User: What surface of the energy transducer TonB, from Prevotellaceae, does this minibinder cover?

Target: MSERLYKRKLDENAFSEKIEEENVNGKEINKEEDVFDVVEEMPLFPEGISALFEYVSKSIQYPEAAKMKEVQGRVIVTFIVEKDGSISNAKVVKSVEPSLDEEALRVVSTMPKWVPGKQCGEPVRVKYTLPVTFRL

Starting binder: MLKELLKEIIELEKKAFKKSKEGDDDAAMILFGLTLLRQALRQNEIKNADSARKMVKEFIEEAKSDDEVLKEITKFLKKVKKYLKKLSQ

In silico complex, binder last:
């Protein structure tokens, strides 16, 4: 009953994105220094998504002022995962409160190197969006 | 079929990214969840894919929006749920 399934899964025509989003032909690539947004293989935190969430949860040091005022929320940070996996250009794009924003940036800045994103088999710079949740 | 899901999710990611570039913070959160879902689907990680699917669903519910892109994503998440259910026997 289940022996029919597994034979068909790999087809190198499975394209995630062969060429359809090829930011060429007059796109302003130089504006972002050739930074991609959606690529065939998105960057990956070492040991996967569960490790990313555990890292963030364990790294957060809830600012005392925010804790006393019971300020909570989700700070959205963007950053670039470089071709070597290093993180650059971290910035807050959705603010909650200055102290939480600062802590979210600190957490992102202390991350280990990621596995870089790839486009057509080559490492590329990718803009990554990460929510950092502060909850009491 | 996984091949079809992977093709569809990439298109949804592009739509979410476009809205995010226009300042839509909810779309940014949804994009994050979709990228996790795609990665888990590519790696055949059933539990991680189901977790990411639920995360995207939650982000859509929090957006409280009647946006057409979010409706497309909601329909897509139902396809993913069915697919994962078949894989988990």
């Amino acid at each position: 009953m289940s022996e029919r399934l597994y034979k068909r899964k790999l087809d190198e025509n499975a394209f995630s994105e062969k060429i359809e989003e090829e930011n060429v032909n007059g796109k302003e690539i130089n504006k972002e220094e050739d930074v991609f947004d959606v690529v065939e293989e998105m960057p990956l935190f070492p040991e996967g998504i569960s490790a990313l969430f555990e890292y963030v949860s364990k790294s957060i040091q809830y600012p005392e002022a925010a804790k006393m005022k019971e300020v909570q929320g989700r700070v959205i940070v963007t950053f670039i995962v470089e071709k070597d996996g290093s993180i650059s250009n971290a910035k807050v794009v959705k603010s909650v409160e200055p102290s939480l924003d600062e802590e979210a940036l600190r957490v992102v800045s202390t991350m280990p190197k990621w596995v870089p994103g790839k486009q057509c088999g080559e490492p590329v710079r990718v803009k990554y969006t990460l929510p950092v949740t502060f909850r009491l | 079929m996984l091949k079809e899901l992977l093709k569809e999710i990439i298109e949804l990611e592009k739509k979410a990214f476009k809205k995010s570039k226009e300042g839509d913070d909810d779309a940014a959160m949804i994009l994050f969840g979709l990228t996790l879902l795609r990665q888990a689907l590519r790696q055949n990680e059933i539990k991680n894919a189901d977790s990411a699917r639920k995360m995207v669903k939650e982000f859509i519910e929090e957006a409280k929006s009647d946006d057409e892109v979010l409706k497309e994503i909601t329909k897509f998440l139902k396809k993913v749920k069915k697919y994962l259910k078949k894989l988990s026997q």

Advisor: It covers a loop around TonB's Val38 and Met42, a helix bearing Ile49 and Phe53, and strands carrying Arg74, Ile76, Lys94 and Tyr128 through Pro131. The binder's second helix makes most of the contacts. All structures and binding effects here are computed predictions, not measurements.

User: Is this binder improved by replacing its Arg38 with Lys and Gln39 with Leu?

Advisor: It appears not; predicted binding worsens greatly. Arg38 hydrogen-bonds to the backbone of TonB's Val39 and Glu40, while Gln39 grazes Met42 and Leu44. The variant has no reliable placement on TonB, so its contacts are unknown, and neither replacement can be blamed alone.

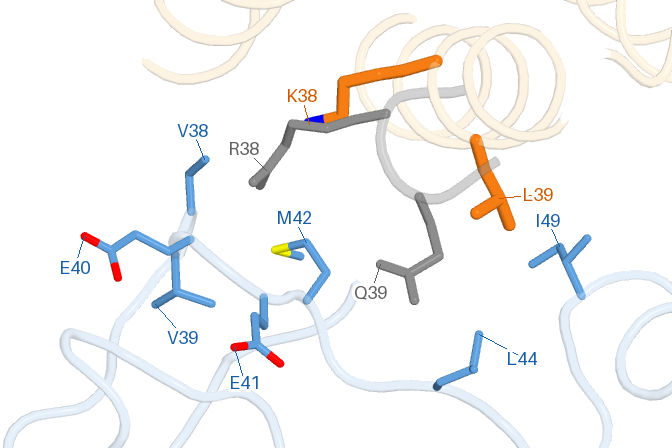
Arg38 to Lys and Gln39 to Leu near TonB's Val39, Glu40 and Met42, with old side chains gray, new ones orange and target residues blue. Each close-up shows one of several predicted models, with close polar atoms joined by dashes; the text counts only contacts that most of the models share.

User: Will TonB be bound less tightly after changing Glu13 to Ala?

Advisor: Yes, less tightly, by prediction. Glu13, on the first helix, rests against TonB's Val38. Alanine makes no lasting contact and the binder shifts, suggesting that a longer side chain steadies this edge.

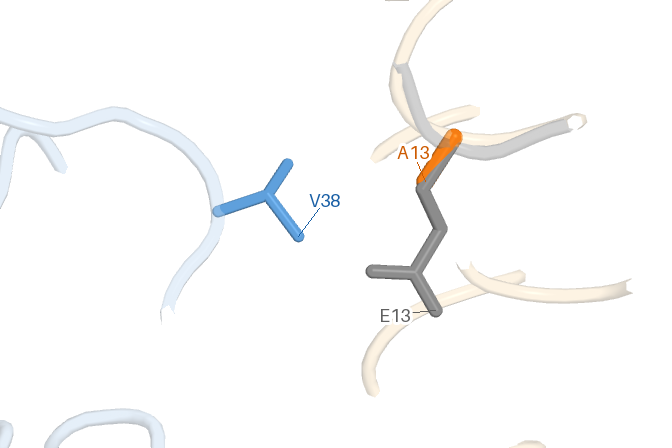
Glu13 to Ala near TonB's Val38, with the old binder overlaid on the new pose.

User: Estimate whether Ala28 to Tyr with Leu36 to Gly improves, impairs or maintains binding.

Advisor: It likely impairs it. On the second helix, Tyr28 reaches TonB's Ile76, Val93 and Thr129, where alanine only skims Thr129. But Gly36 gives up leucine's hold on Ile49 and Phe53, merely brushing Ile49. The binder's Met29 also leaves Ile76, although Asp25 gains a salt bridge to Lys94 and Phe32 reaches Ile49. Losing leucine's hydrophobic bulk is a plausible but unisolated cause.

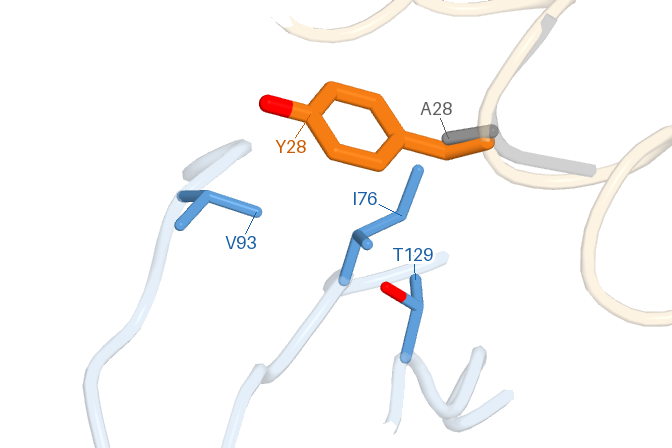
Ala28 to Tyr near TonB's Ile76, Val93 and Thr129, with the old binder overlaid on the new pose.

User: Does Asp25 to His improve the binder?

Advisor: It appears so, with a large predicted gain. Both residues, early in the second helix, lie against TonB's Lys94, so the contacts don't explain the difference. Perhaps a ring fits the lysine's hydrocarbon stem better. This variant becomes the working design.

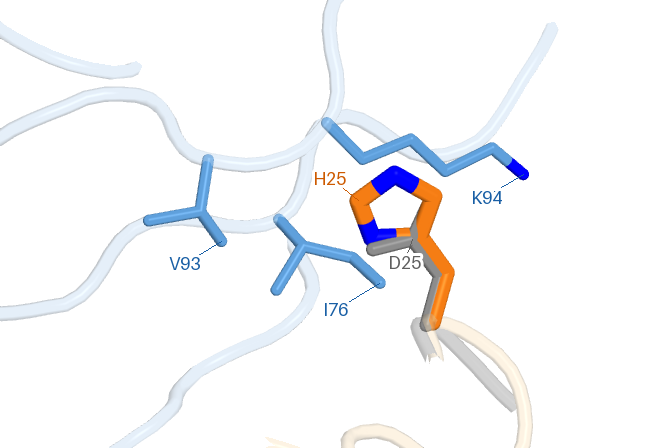
Asp25 to His near TonB's Val93 and Lys94.

User: Will binding be weaker after Phe59 to Leu?

Advisor: Yes, it is expected to be much weaker. Phe59, on the third helix, leans on TonB's Arg74. Leucine loses that contact, and the binder's Met55 parts from Phe53. The aromatic ring may both suit arginine's flat, charged end and brace this helix.

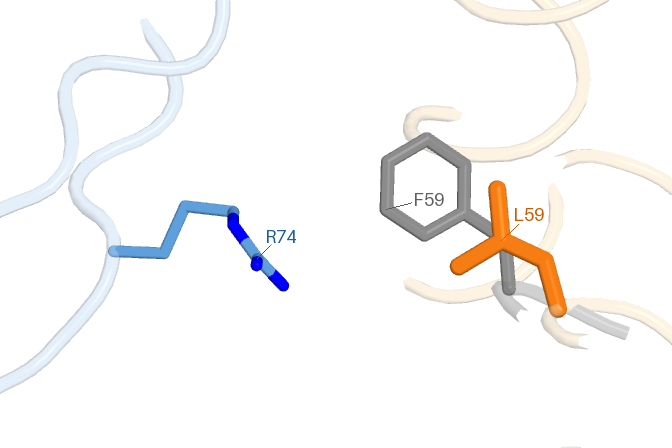
Phe59 to Leu near TonB's Arg74.

User: What is your estimate for Ile10 to Tyr?

Advisor: It likely maintains binding. Ile10, on the first helix, hardly reaches TonB's Val38. Tyrosine spreads across Val38, Val39 and Glu40, and the binder's Phe17 also meets Val38. The extra contact brings no evident benefit, so Ile10 stays.

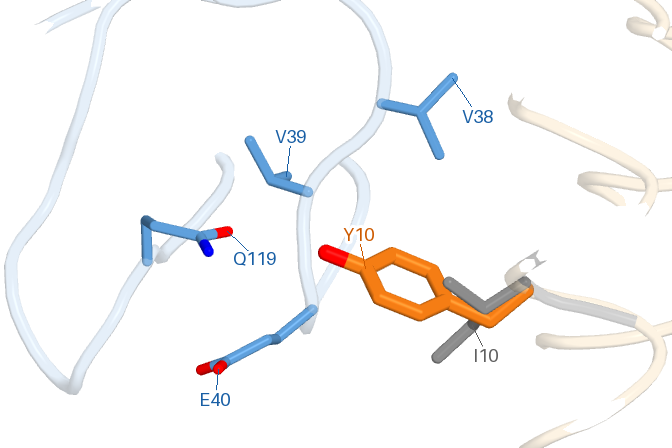
Ile10 to Tyr near TonB's Val38, Val39 and Glu40, with the old binder overlaid on the new pose.

User: Is the working design improved by Glu13 to Gln?

Advisor: The predictions say so. Glutamine keeps the contact with TonB's Val38 that alanine loses. It has glutamate's length without the negative charge, which may suit a loop containing Asp37, Glu40 and Glu41. Gln13 is carried forward.

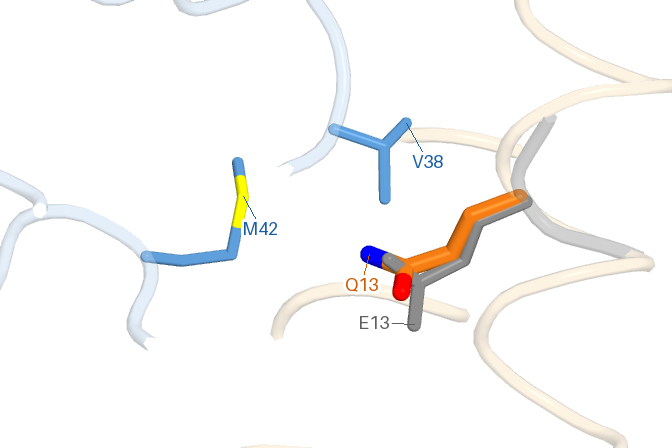
Glu13 to Gln near TonB's Val38 and Met42.

User: Will TonB be held less tightly after Arg38 to Gln?

Advisor: No, more tightly in the prediction. Arginine's backbone hydrogen bonds to TonB's Val39 and Glu40 give way to glutamine's bonds to Val39 and Met42. The binder's Arg42 gains a salt bridge to Glu41 and Ile10 meets Glu40, while Gln39 leaves Ile49. An amide can both donate and accept hydrogen bonds, which may fit this backbone better. Gln38 joins the working design.

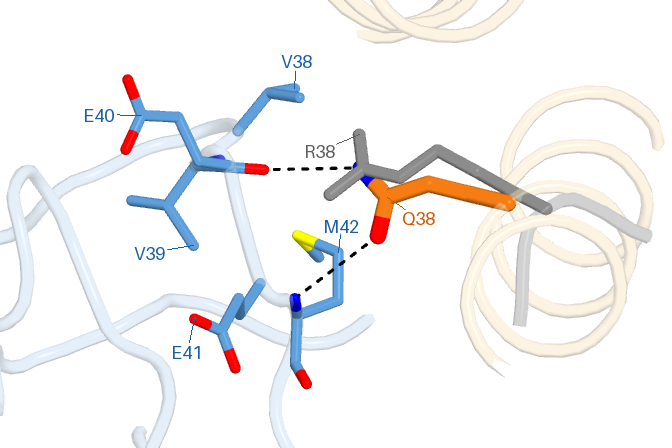
Arg38 to Gln beside TonB's Val39, Glu40 and Met42.

User: Would Ala28 to Met improve, impair or maintain binding?

Advisor: It likely maintains it. Alanine by now sits against TonB's Ile76, and methionine adds Val93. There seems to be room for a larger side chain but little reward, so Ala28 remains.

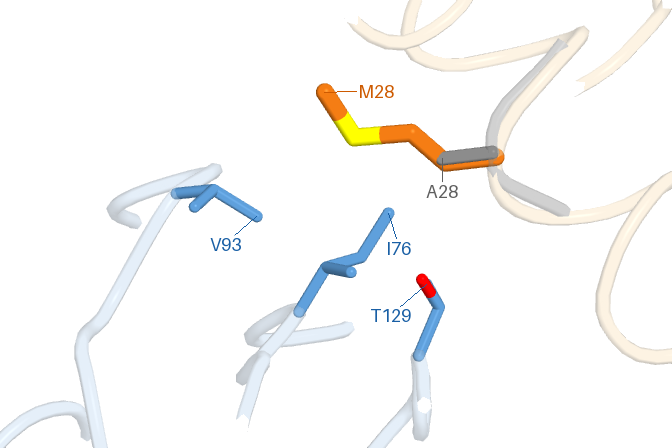
Ala28 to Met near TonB's Ile76 and Val93.

User: Is the binder improved by Gln43 to Phe?

Advisor: It appears not; predicted binding is essentially unchanged. Late in the second helix, phenylalanine turns a glancing contact with TonB's Leu44 into a fuller one. That hydrophobic pairing may be too peripheral to matter, and Gln43 stays.

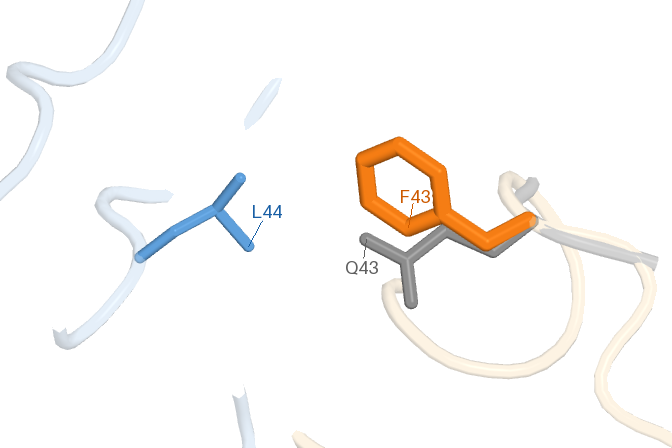
Gln43 to Phe near TonB's Leu44.

User: Will binding loosen after Met29 to Leu with Gln39 to Thr?

Advisor: No, it is predicted to tighten. Leu29 keeps methionine's contacts with TonB's Arg74, Ile76 and Pro131. Thr39 trades a hydrogen bond to the Pro43 backbone and contact with Leu44 for contact with Ile49, and the binder's Ile10 settles against Val38. Shorter, branched side chains may fit more snugly, but neither can be credited alone. Both enter the working design.

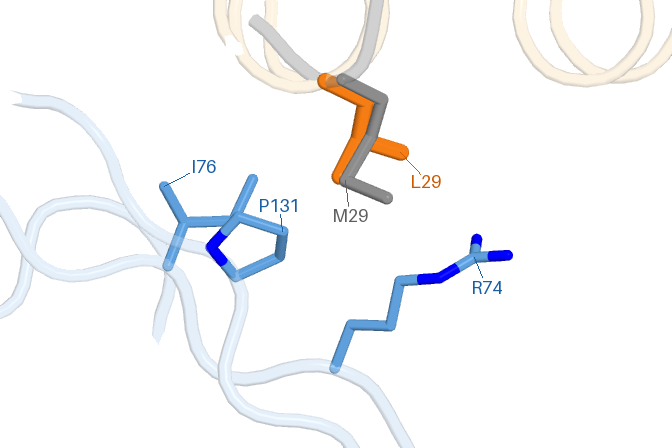
Met29 to Leu near TonB's Arg74, Ile76 and Pro131.

User: Estimate the effect of Phe17 to Leu.

Advisor: Binding is likely maintained. Phe17, on the first helix, touches TonB's Asp37 and Lys127. Leucine keeps only Asp37, while the binder's Lys21 forms a salt bridge to that aspartate, possibly compensating. Phe17 is retained.

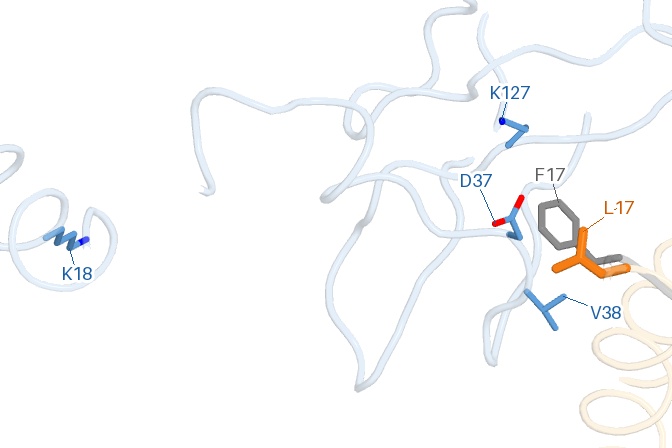
Phe17 to Leu near TonB's Asp37 and Lys127.

User: Is the working design improved by Phe17 to Ala with His25 to Tyr?

Advisor: It appears not; the predicted strength is about the same. Ala17 loses Lys127 and only grazes TonB's Phe15, Asp37 and Val38, and the salt bridge from the binder's Lys21 to Asp37 reappears. Tyr25 keeps histidine's Lys94 contact and adds Val93, hydrogen-bonding to its backbone. The replacements may be individually neutral or may offset each other. Neither is kept.

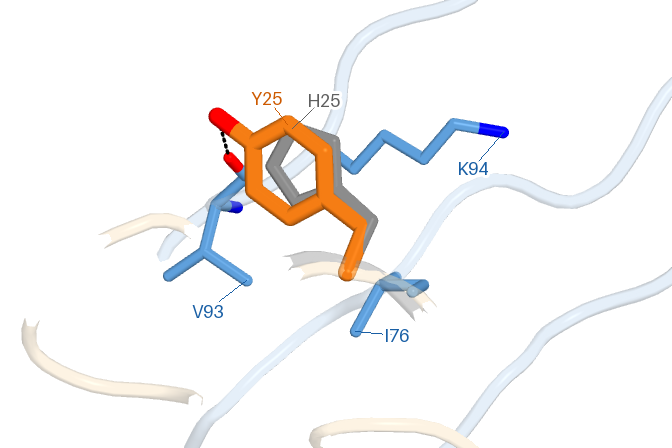
His25 to Tyr near TonB's Val93 and Lys94.

User: Will TonB be bound less tightly after Thr39 to Ile with Arg42 to Lys?

Advisor: Yes, as modelled, less tightly. Ile39 extends threonine's Ile49 contact to TonB's Met42 and Leu44. However, Lys42 only skims Glu40 and Glu41, losing arginine's salt bridge, and the binder's Gln38 loses its contact and hydrogen bond with Met42. Isoleucine may crowd the loop, or lysine may anchor it poorly; this variant cannot separate the two.

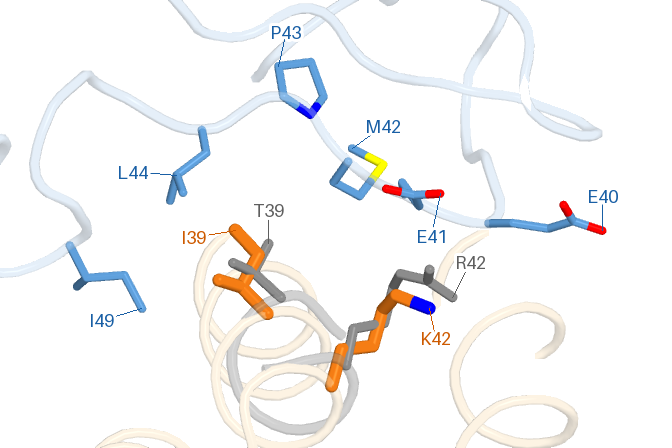
Thr39 to Ile and Arg42 to Lys near TonB's Glu41, Met42, Leu44 and Ile49.

User: Would Leu31 to Phe improve, impair or maintain binding?

Advisor: It likely maintains it. Midway along the second helix, leucine just brushes TonB's Thr129, whereas phenylalanine lies against both Thr129 and Val38. The contacts don't reveal why this brings no gain. Leu31 stays.

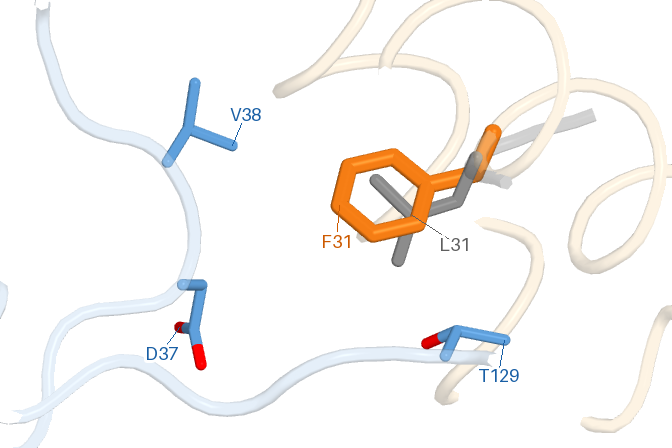
Leu31 to Phe near TonB's Val38 and Thr129.

User: Is the binder improved by Glu62 to Asp?

Advisor: It appears not; little changes in predicted binding. Glu62, on the third helix, forms a salt bridge with TonB's Arg74, and the shorter aspartate makes no persistent contact. The bridge seems dispensable, perhaps because water competes for it. Glu62 remains.

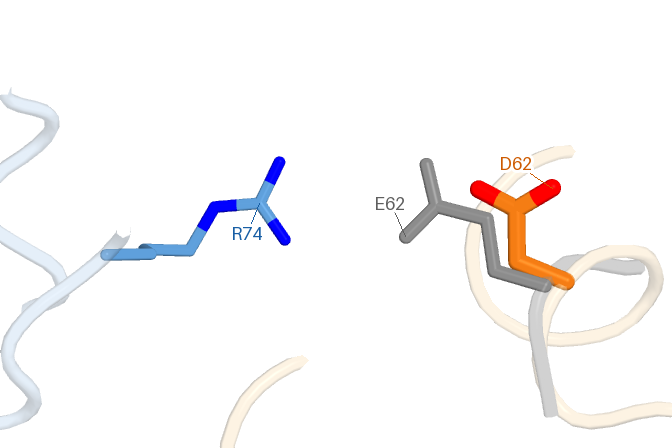
Glu62 to Asp near TonB's Arg74.

User: Which design comes out best?

Advisor: The one carrying Glu13 to Gln, Asp25 to His, Met29 to Leu, Arg38 to Gln and Gln39 to Thr. It is predicted to bind far better than the starting binder, with a confidently modelled interface.

Final binder: MLKELLKEIIELQKKAFKKSKEGDHDAALILFGLTLLQTALRQNEIKNADSARKMVKEFIEEAKSDDEVLKEITKFLKKVKKYLKKLSQ

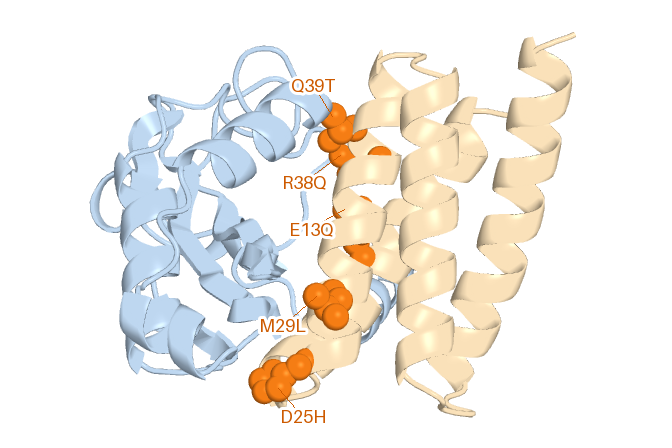
The whole final complex, with TonB pale blue, the binder pale orange and side chains that differ from the start as orange spheres.

User: What does this target want from a binder?

Advisor: The predictions favor a hydrophobic center on the second helix. Leu29 covers TonB's Ile76 and Pro131, Phe32 meets Phe53, Tyr128 and Leu130, and Leu36 covers Ile49 and Phe53, with Thr35 against Met42 and Thr39 against Ile49. Of these, Phe32 and Thr35 are never varied, and the others only in pairs.

Single replacements give firmer evidence. Along TonB's acidic loop, the predictions favor neutral amides: Gln13 against Val38 and Gln38 bonding to the backbone. They also favor histidine over aspartate at binder position 25, beside Lys94, and an aromatic ring over leucine at 59.

They argue against shrinking position 13 to alanine, and against the pairs Lys38 with Leu39, Tyr28 with Gly36, and Ile39 with Lys42, the last of which loses the salt bridge to TonB's Glu41. Extra bulk at binder positions 10, 28, 31 or 43 adds contact without a predicted gain, while Phe17 and Glu62 tolerate smaller side chains.